User: The target is the excisionase family DNA binding domain from Cetobacterium.

Target sequence: MKKSFIKEHLGGKNDLITVAELSDALLISKKTVYRMIKNNKVDSIKLGGYYAIKTSSAKKLIKGGI

Starting nanobody: EVQLVESGGGLVQPGGSLRLSCAASGFTDPWLYVGWFRQAPGQEREFVALIVLGVRFLDYEDSAKGRFTISRDNAKNTVYLQMNSLKPEDTGVYFCAAATYSIRTGRVSGYWGQGTQVTVSS

In silico complex, binder last:
């Protein structure tokens, strides 16, 4: 159930990505991702035993480039 | 071509301070983050500090909190690491690191500087 809700493929129609997927995709450590969640810098949903990050919230990380 | 150039390293006594600079040029894509890593002889490269630019989040390794400050010049592509209360354990090569995101390709690219030596010794 929970894993079928989160696609493993970044190119799909996903509203959510895992912490591990964001970490790998952005070349940023999982610890930093968790700290961003704790500091309300990205929006997340707790799905049983793990966190998933809203894709719309993760896009804000990209818009901050100079 | 993207370049990251570190400066400001040197030899300093314990308790001293140094300010490292990382000058960036040649970027054509938005930045995701920029920060600092360090490597002591015989050790793996370890995280020191990072700015996640899009959400203005400053992240530090536990041993750096309260002693080091990462900052960015708003008018320049330059990132600083102010290091205070330096200890012999802070000795190592300090590398600037950055990542960019291509909206066109969806790819993230990572970049490293050549490093600047910091030596804390009495």
């Amino acid at each position: 159930m929970k894993k079928s809700f989160i696609k493993e493929h970044l190119g799909g129609k996903n509203d959510l990505i895992t912490v591990a997927e964001l970490s790998d995709a952005l070349l940023i450590s999982k610890k930093t991702v968790y700290r961003m969640i704790k500091n309300n810098k990205v929006d997340s949903i707790k799905l049983g035993g793990y966190y998933a990050i809203k894709t719309s919230s993760a896009k804000k990380l990209i818009k901050g480039g100079i | 071509e993207v370049q990251l150039v570190e400066s400001g390293g040197g030899l300093v006594q314990p308790g001293g301070s140094l300010r490292l600079s990382c000058a960036a040029s040649g970027f054509t894509d938005p930045w995701l983050y920029v920060g600092w890593f360090r490597q002591a002889p015989g050790q793996e490269r370890e995280f020191v500090a990072l700015i996640v630019l899009g959400v203005r989040f400053l992240d530090y390794e536990d041993s750096a909190k309260g002693r080091f400050t990462i900052s960015r010049d708003n008018a320049k592509n330059t990132v600083y690491l102010q290091m205070n209360s330096l200890k012999p354990e802070d000795t190592g090569v300090y590398f600037c690191a950055a990542a960019t995101y291509s909206i066109r390709t969806g790819r993230v690219s990572g970049y490293w500087g050549q490093g600047t030596q910091v030596t804390v010794s009495s």

Advisor: All structures and effects on binding described here are computed predictions, not laboratory measurements.

User: Numbering each chain sequentially, what does the binder mutation F57D do?

Advisor: Phe57 in CDR2 rests against the target's Arg35, Met36, Asn39 and Lys41. With aspartate, the modelled interface deteriorates sharply, and no reliable pose emerges. Despite the positive charges nearby, a small carboxylate probably cannot replace the ring's broad packing surface.

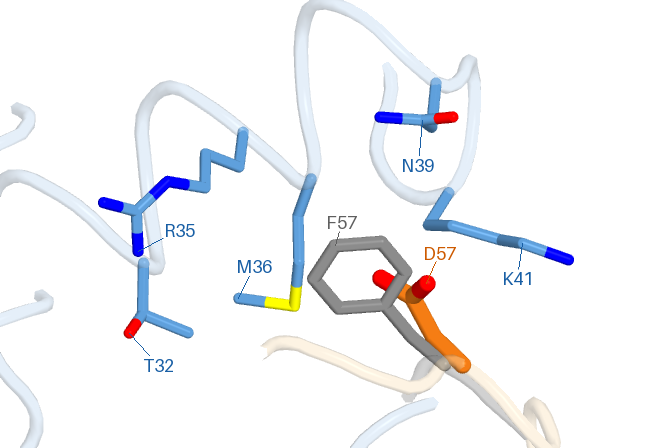
F57D overlaid on the earlier pose, with the old side chain gray, the new one orange, and target residues including Arg35, Met36 and Lys41 blue. Here and below, any dashes link polar atoms that lie close in one sampled model; the text follows the consensus of the predictions, so the two can differ.

User: What about L32V, L53I and R56D together?

Advisor: Leu32 in CDR1 contacts target Leu26 and Ile62, while CDR2's Leu53 and Arg56 graze target Gly64 and Lys41, respectively. Computed binding goes up, making this variant the current lead. Val32 keeps the Leu26 contact, binder Ile53 and Asn74 meet target Ile66, and Asp56 only brushes Lys41. Removing a positive charge near that lysine may help, but no mutation can be credited alone.

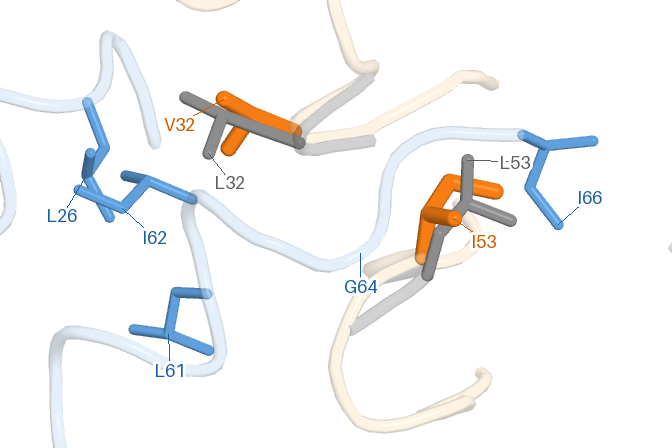
L32V and L53I with target Leu26, Ile62, Gly64 and Ile66.

User: How does W31I fare on that lead?

Advisor: Trp31 in CDR1 lightly touches target Leu61, Gly64 and Gly65. The variant is expected to be a weaker binder and is dropped. Ile31 packs against target Ile66, which binder Asn74 no longer reaches. Other binder residues gain packing, so the contacts do not clearly explain the decline.

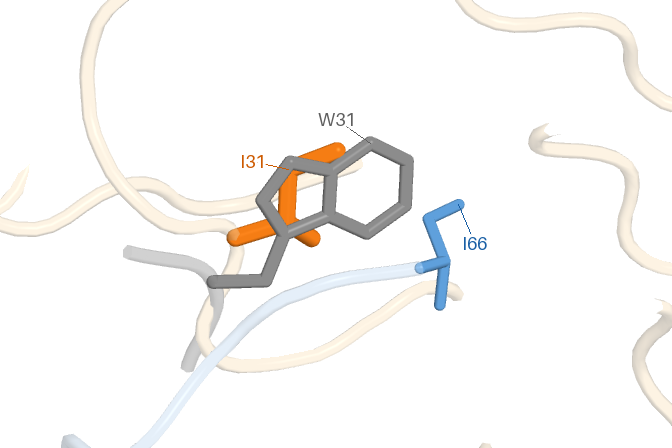
W31I beside target Ile66, with the old binder overlaid on the new pose.

User: And V55Q?

Advisor: Val55 in CDR2 sits against target Lys41 and Leu61, and its backbone hydrogen-bonds to Lys41. Computed binding goes down steeply, leaving no dependable pose. Glutamine is probably too long and polar for a spot between leucine and the hydrocarbon stretch of lysine.

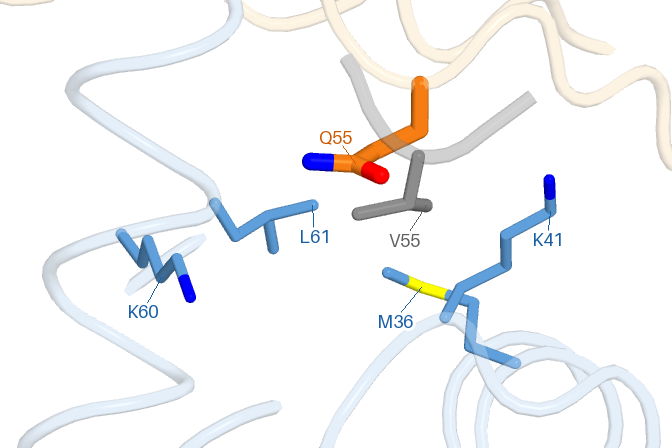
V55Q with target Met36, Lys41, Lys60 and Leu61.

User: What happens with G54A?

Advisor: Gly54 in CDR2 makes only glancing contact with target Lys60. The modelled interface improves, and the mutation joins the current lead. Ala54 packs against target Leu61, although binder Ile53 and Arg72 lose their packing with target Ile66. The added methyl group plausibly covers hydrophobic surface and may steady the loop.

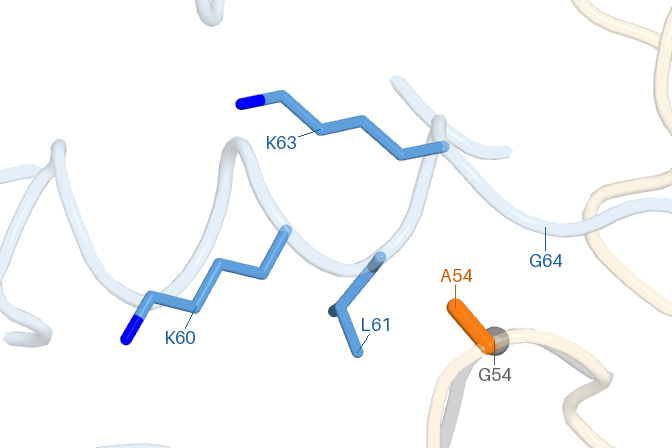
G54A with target Lys60, Leu61, Lys63 and Gly64.

User: What does Y33L do?

Advisor: Tyr33 in CDR1 lies against target Leu27 and Ile28 and hydrogen-bonds to the Leu27 backbone. This variant is expected to be a much weaker binder, and it cannot be placed reliably on the target. Leucine's side chain cannot form that hydrogen bond, which may be the main loss.

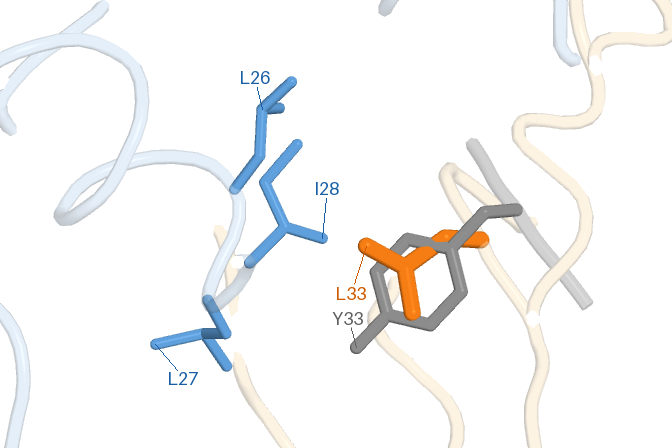
Y33L with target Leu26, Leu27 and Ile28.

User: What about W31I with Ala54 in place?

Advisor: In the current lead, Trp31 leans on target Ile66. Computed binding goes down, so tryptophan stays. Ile31 keeps that contact and forms a backbone hydrogen bond with target Gly64. Binder Leu50 gains packing, but Val32 loses target Leu26 and Val52 loses target Met36. The smaller, branched side chain may shift how the loops sit.

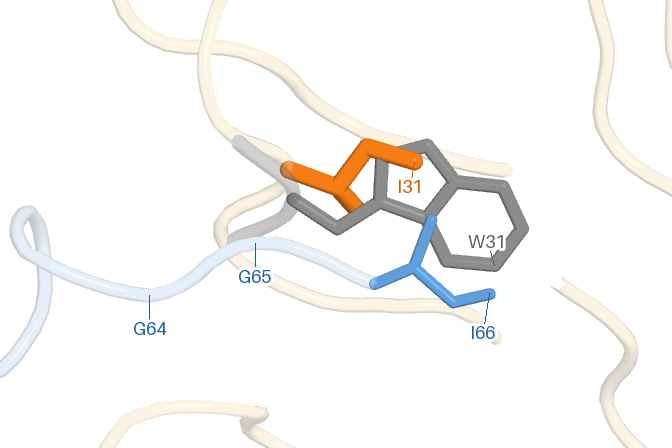
W31I with target Gly64, Gly65 and Ile66.

User: How about V52E?

Advisor: Val52 in CDR2 contacts target Met36. The modelled interface deteriorates badly, with no trustworthy pose. Burying a charge against methionine probably strips water from the glutamate without offering it a polar partner.

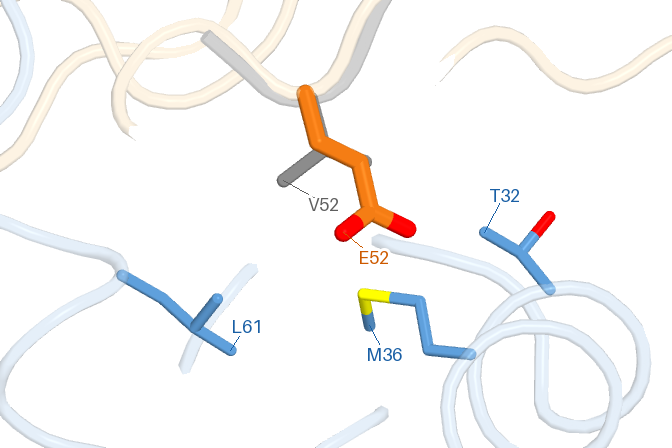
V52E overlaid on the earlier pose, with target Thr32, Met36 and Leu61.

User: What if W31I, V55A and F57Y are combined?

Advisor: Trp31 touches target Ile66, Val55 touches target Lys41 and Leu61, and Phe57 covers the target patch around Met36. Computed binding goes far down, and no pose is convincing. Alanine offers less packing surface and tyrosine adds a hydroxyl that may fit poorly, but the mutations' effects cannot be separated.

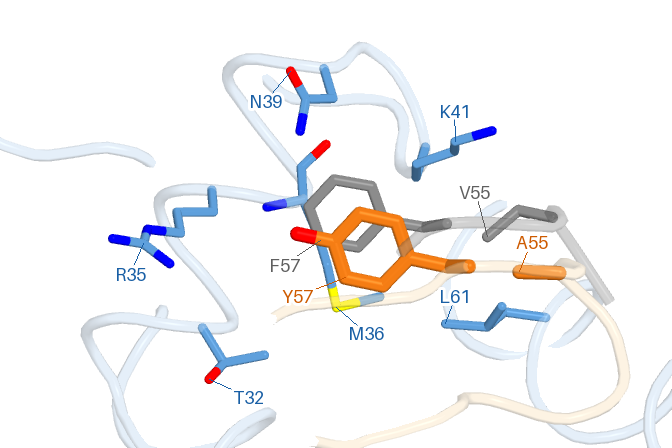
F57Y and V55A with target Arg35, Met36, Asn39, Lys41 and Leu61.

User: And W31I with Y33N and R107E?

Advisor: Trp31 meets target Ile66, Tyr33 holds target Leu27 and Ile28, and Arg107 in CDR3 has no consistent contact. Computed binding is about unchanged, and the current lead stays. Ile31 makes a backbone hydrogen bond with target Ile66, Asn33 bonds to the backbone of target Leu26, and Glu107 reaches target Ser4. Asparagine may preserve a polar anchor that leucine cannot, though gains and losses could also be cancelling.

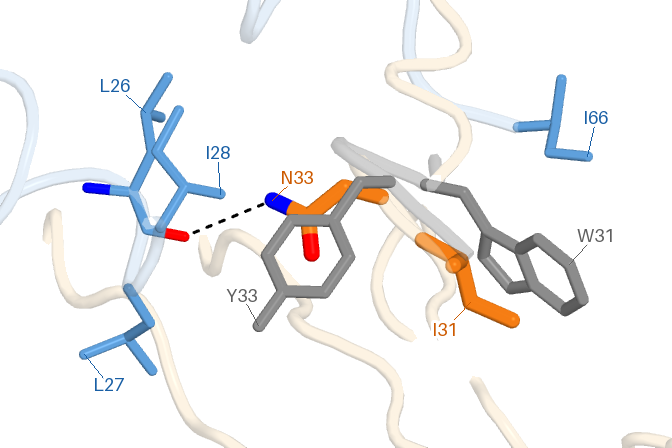
W31I and Y33N with target Leu26, Leu27, Ile28 and Ile66.

User: What does Y101F change?

Advisor: Tyr101 in CDR3 rests on target Ile62. The modelled interface holds roughly steady, and the mutation is not adopted. Phe101 makes the same contact, suggesting that the hydroxyl contributes little.

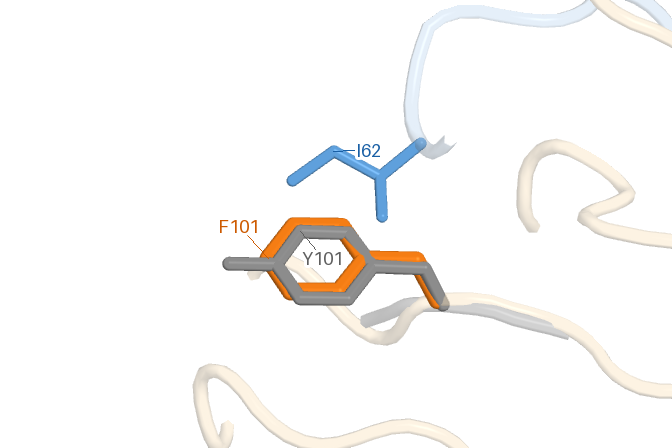
Y101F beside target Ile62.

User: How does V55D fare?

Advisor: Val55 packs between target Lys41 and Leu61, with its backbone bonded to the lysine. A far weaker binder is expected, without a credible pose. Any attraction to Lys41 apparently fails to repay the lost hydrophobic packing, consistent with the glutamine variant.

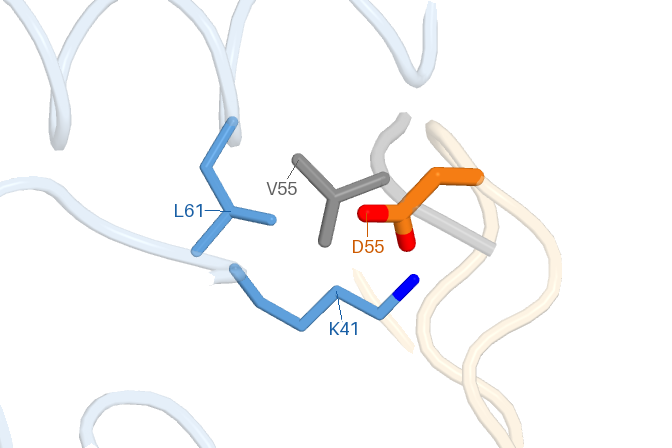
V55D with target Lys41 and Leu61.

User: What about Y33F, V55K and F57W together?

Advisor: Tyr33 bonds to target Leu27, while Val55 and Phe57 both contact target Lys41 and nearby residues. The modelled interface deteriorates severely, and placement becomes uncertain. Phenylalanine lacks the bonding hydroxyl, lysine brings like charges together, and tryptophan may crowd its site. Any of these could contribute.

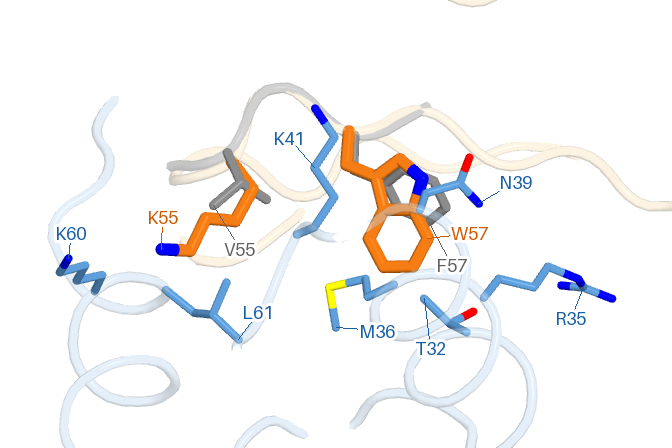
F57W and V55K overlaid on the earlier pose, with target Arg35, Met36, Lys41 and Leu61.

User: And W31S, I53Q and A54S?

Advisor: Trp31 contacts target Ile66, Ile53 lies along target Gly64 and Gly65, and Ala54 meets target Leu61. Computed binding goes down, so the variant is set aside. Ser31 forms a backbone hydrogen bond with Gly64, Gln53 only skims Gly65, and Ser54 bonds to the backbone of target Lys60 and touches target Lys63. Elsewhere, some packing is gained, but binder Val52 loses target Met36. The new polar contacts may be a poor trade for nonpolar ones.

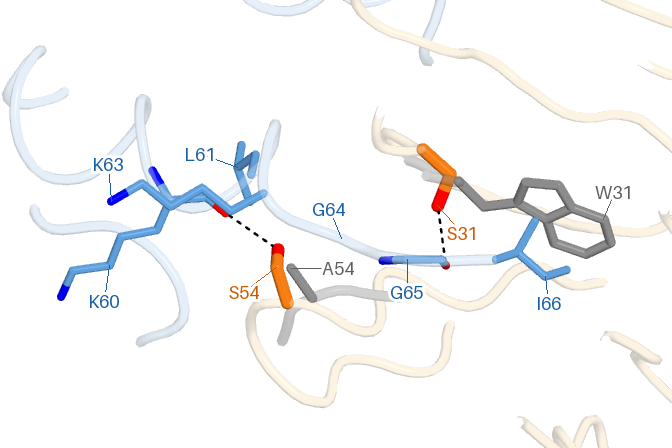
W31S and A54S with target Lys60, Leu61, Lys63, Gly64 and Ile66.

User: What happens with G110K?

Advisor: Gly110 in CDR3 just grazes target Leu27. The variant is expected to be a stronger binder and becomes the current lead. Lys110 also only grazes Leu27, so the contacts leave the gain unexplained.

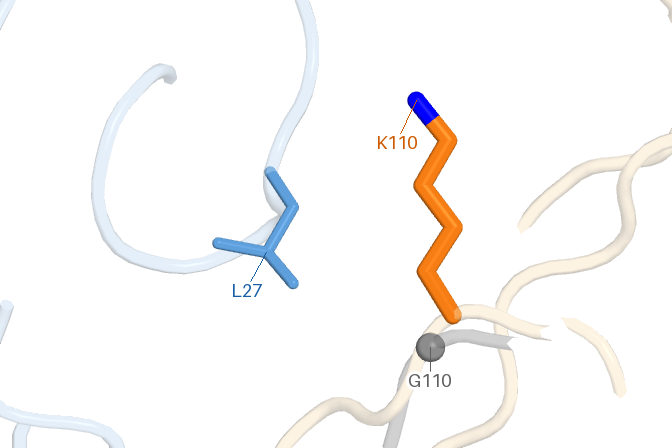
G110K beside target Leu27.

User: What does P30V do?

Advisor: Pro30 in CDR1 has faint contact with target Ile62, Gly64 and Ile66. Computed binding stays about level, and proline is retained. Val30 packs against target Ile62, Lys63 and Gly64, but binder Val32 loses Ile62, perhaps offsetting the gain.

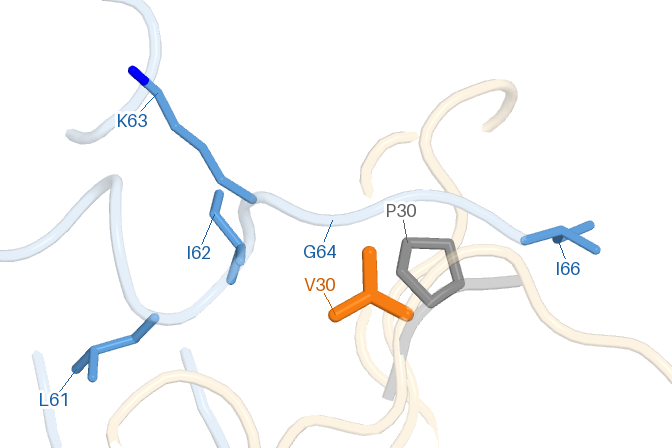
P30V with target Ile62, Lys63, Gly64 and Ile66.

User: Which design is best overall?

Advisor: The one carrying L32V, L53I, G54A, R56D and G110K. It is expected to be a much stronger binder than the start, and its interface is predicted with moderate confidence.

Final sequence: EVQLVESGGGLVQPGGSLRLSCAASGFTDPWVYVGWFRQAPGQEREFVALIVIAVDFLDYEDSAKGRFTISRDNAKNTVYLQMNSLKPEDTGVYFCAAATYSIRTGRVSKYWGQGTQVTVSS

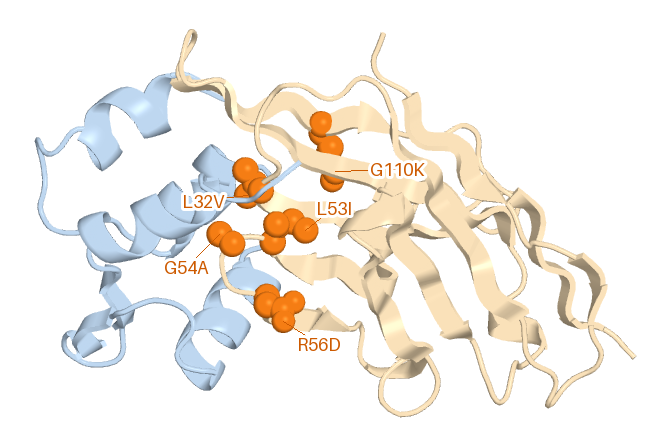
The final complex, with the target pale blue, the binder pale orange, and side chains that differ from the start as orange spheres.

User: What does this target want from a binder?

Advisor: The predictions favor a largely nonpolar CDR2: Val52 on target Met36, Ala54 on target Leu61, Val55 between target Lys41 and Leu61, and Phe57 across target Arg35, Met36, Asn39 and Lys41. Alongside them, binder Asp59, never varied, forms a salt bridge with target Arg35 and a hydrogen bond with target Thr32.

In CDR1, they favor tryptophan at 31 and, at 33, a side chain able to hydrogen-bond to the target backbone near Leu27. Binder Val32, Tyr101 and Val108 together cover the target's hydrophobic Ile6, Leu26, Leu27 and Ile62, with phenylalanine serving about equally at 101. Lysine is preferred over glycine at 110, for no evident structural reason.

The predictions disfavor acidic residues at binder positions 52, 55 and 57, glutamine at 55, and leucine at 33. Even beside the target's lysines and arginine, nonpolar packing at 55 and 57 appears to be worth more than an opposite charge.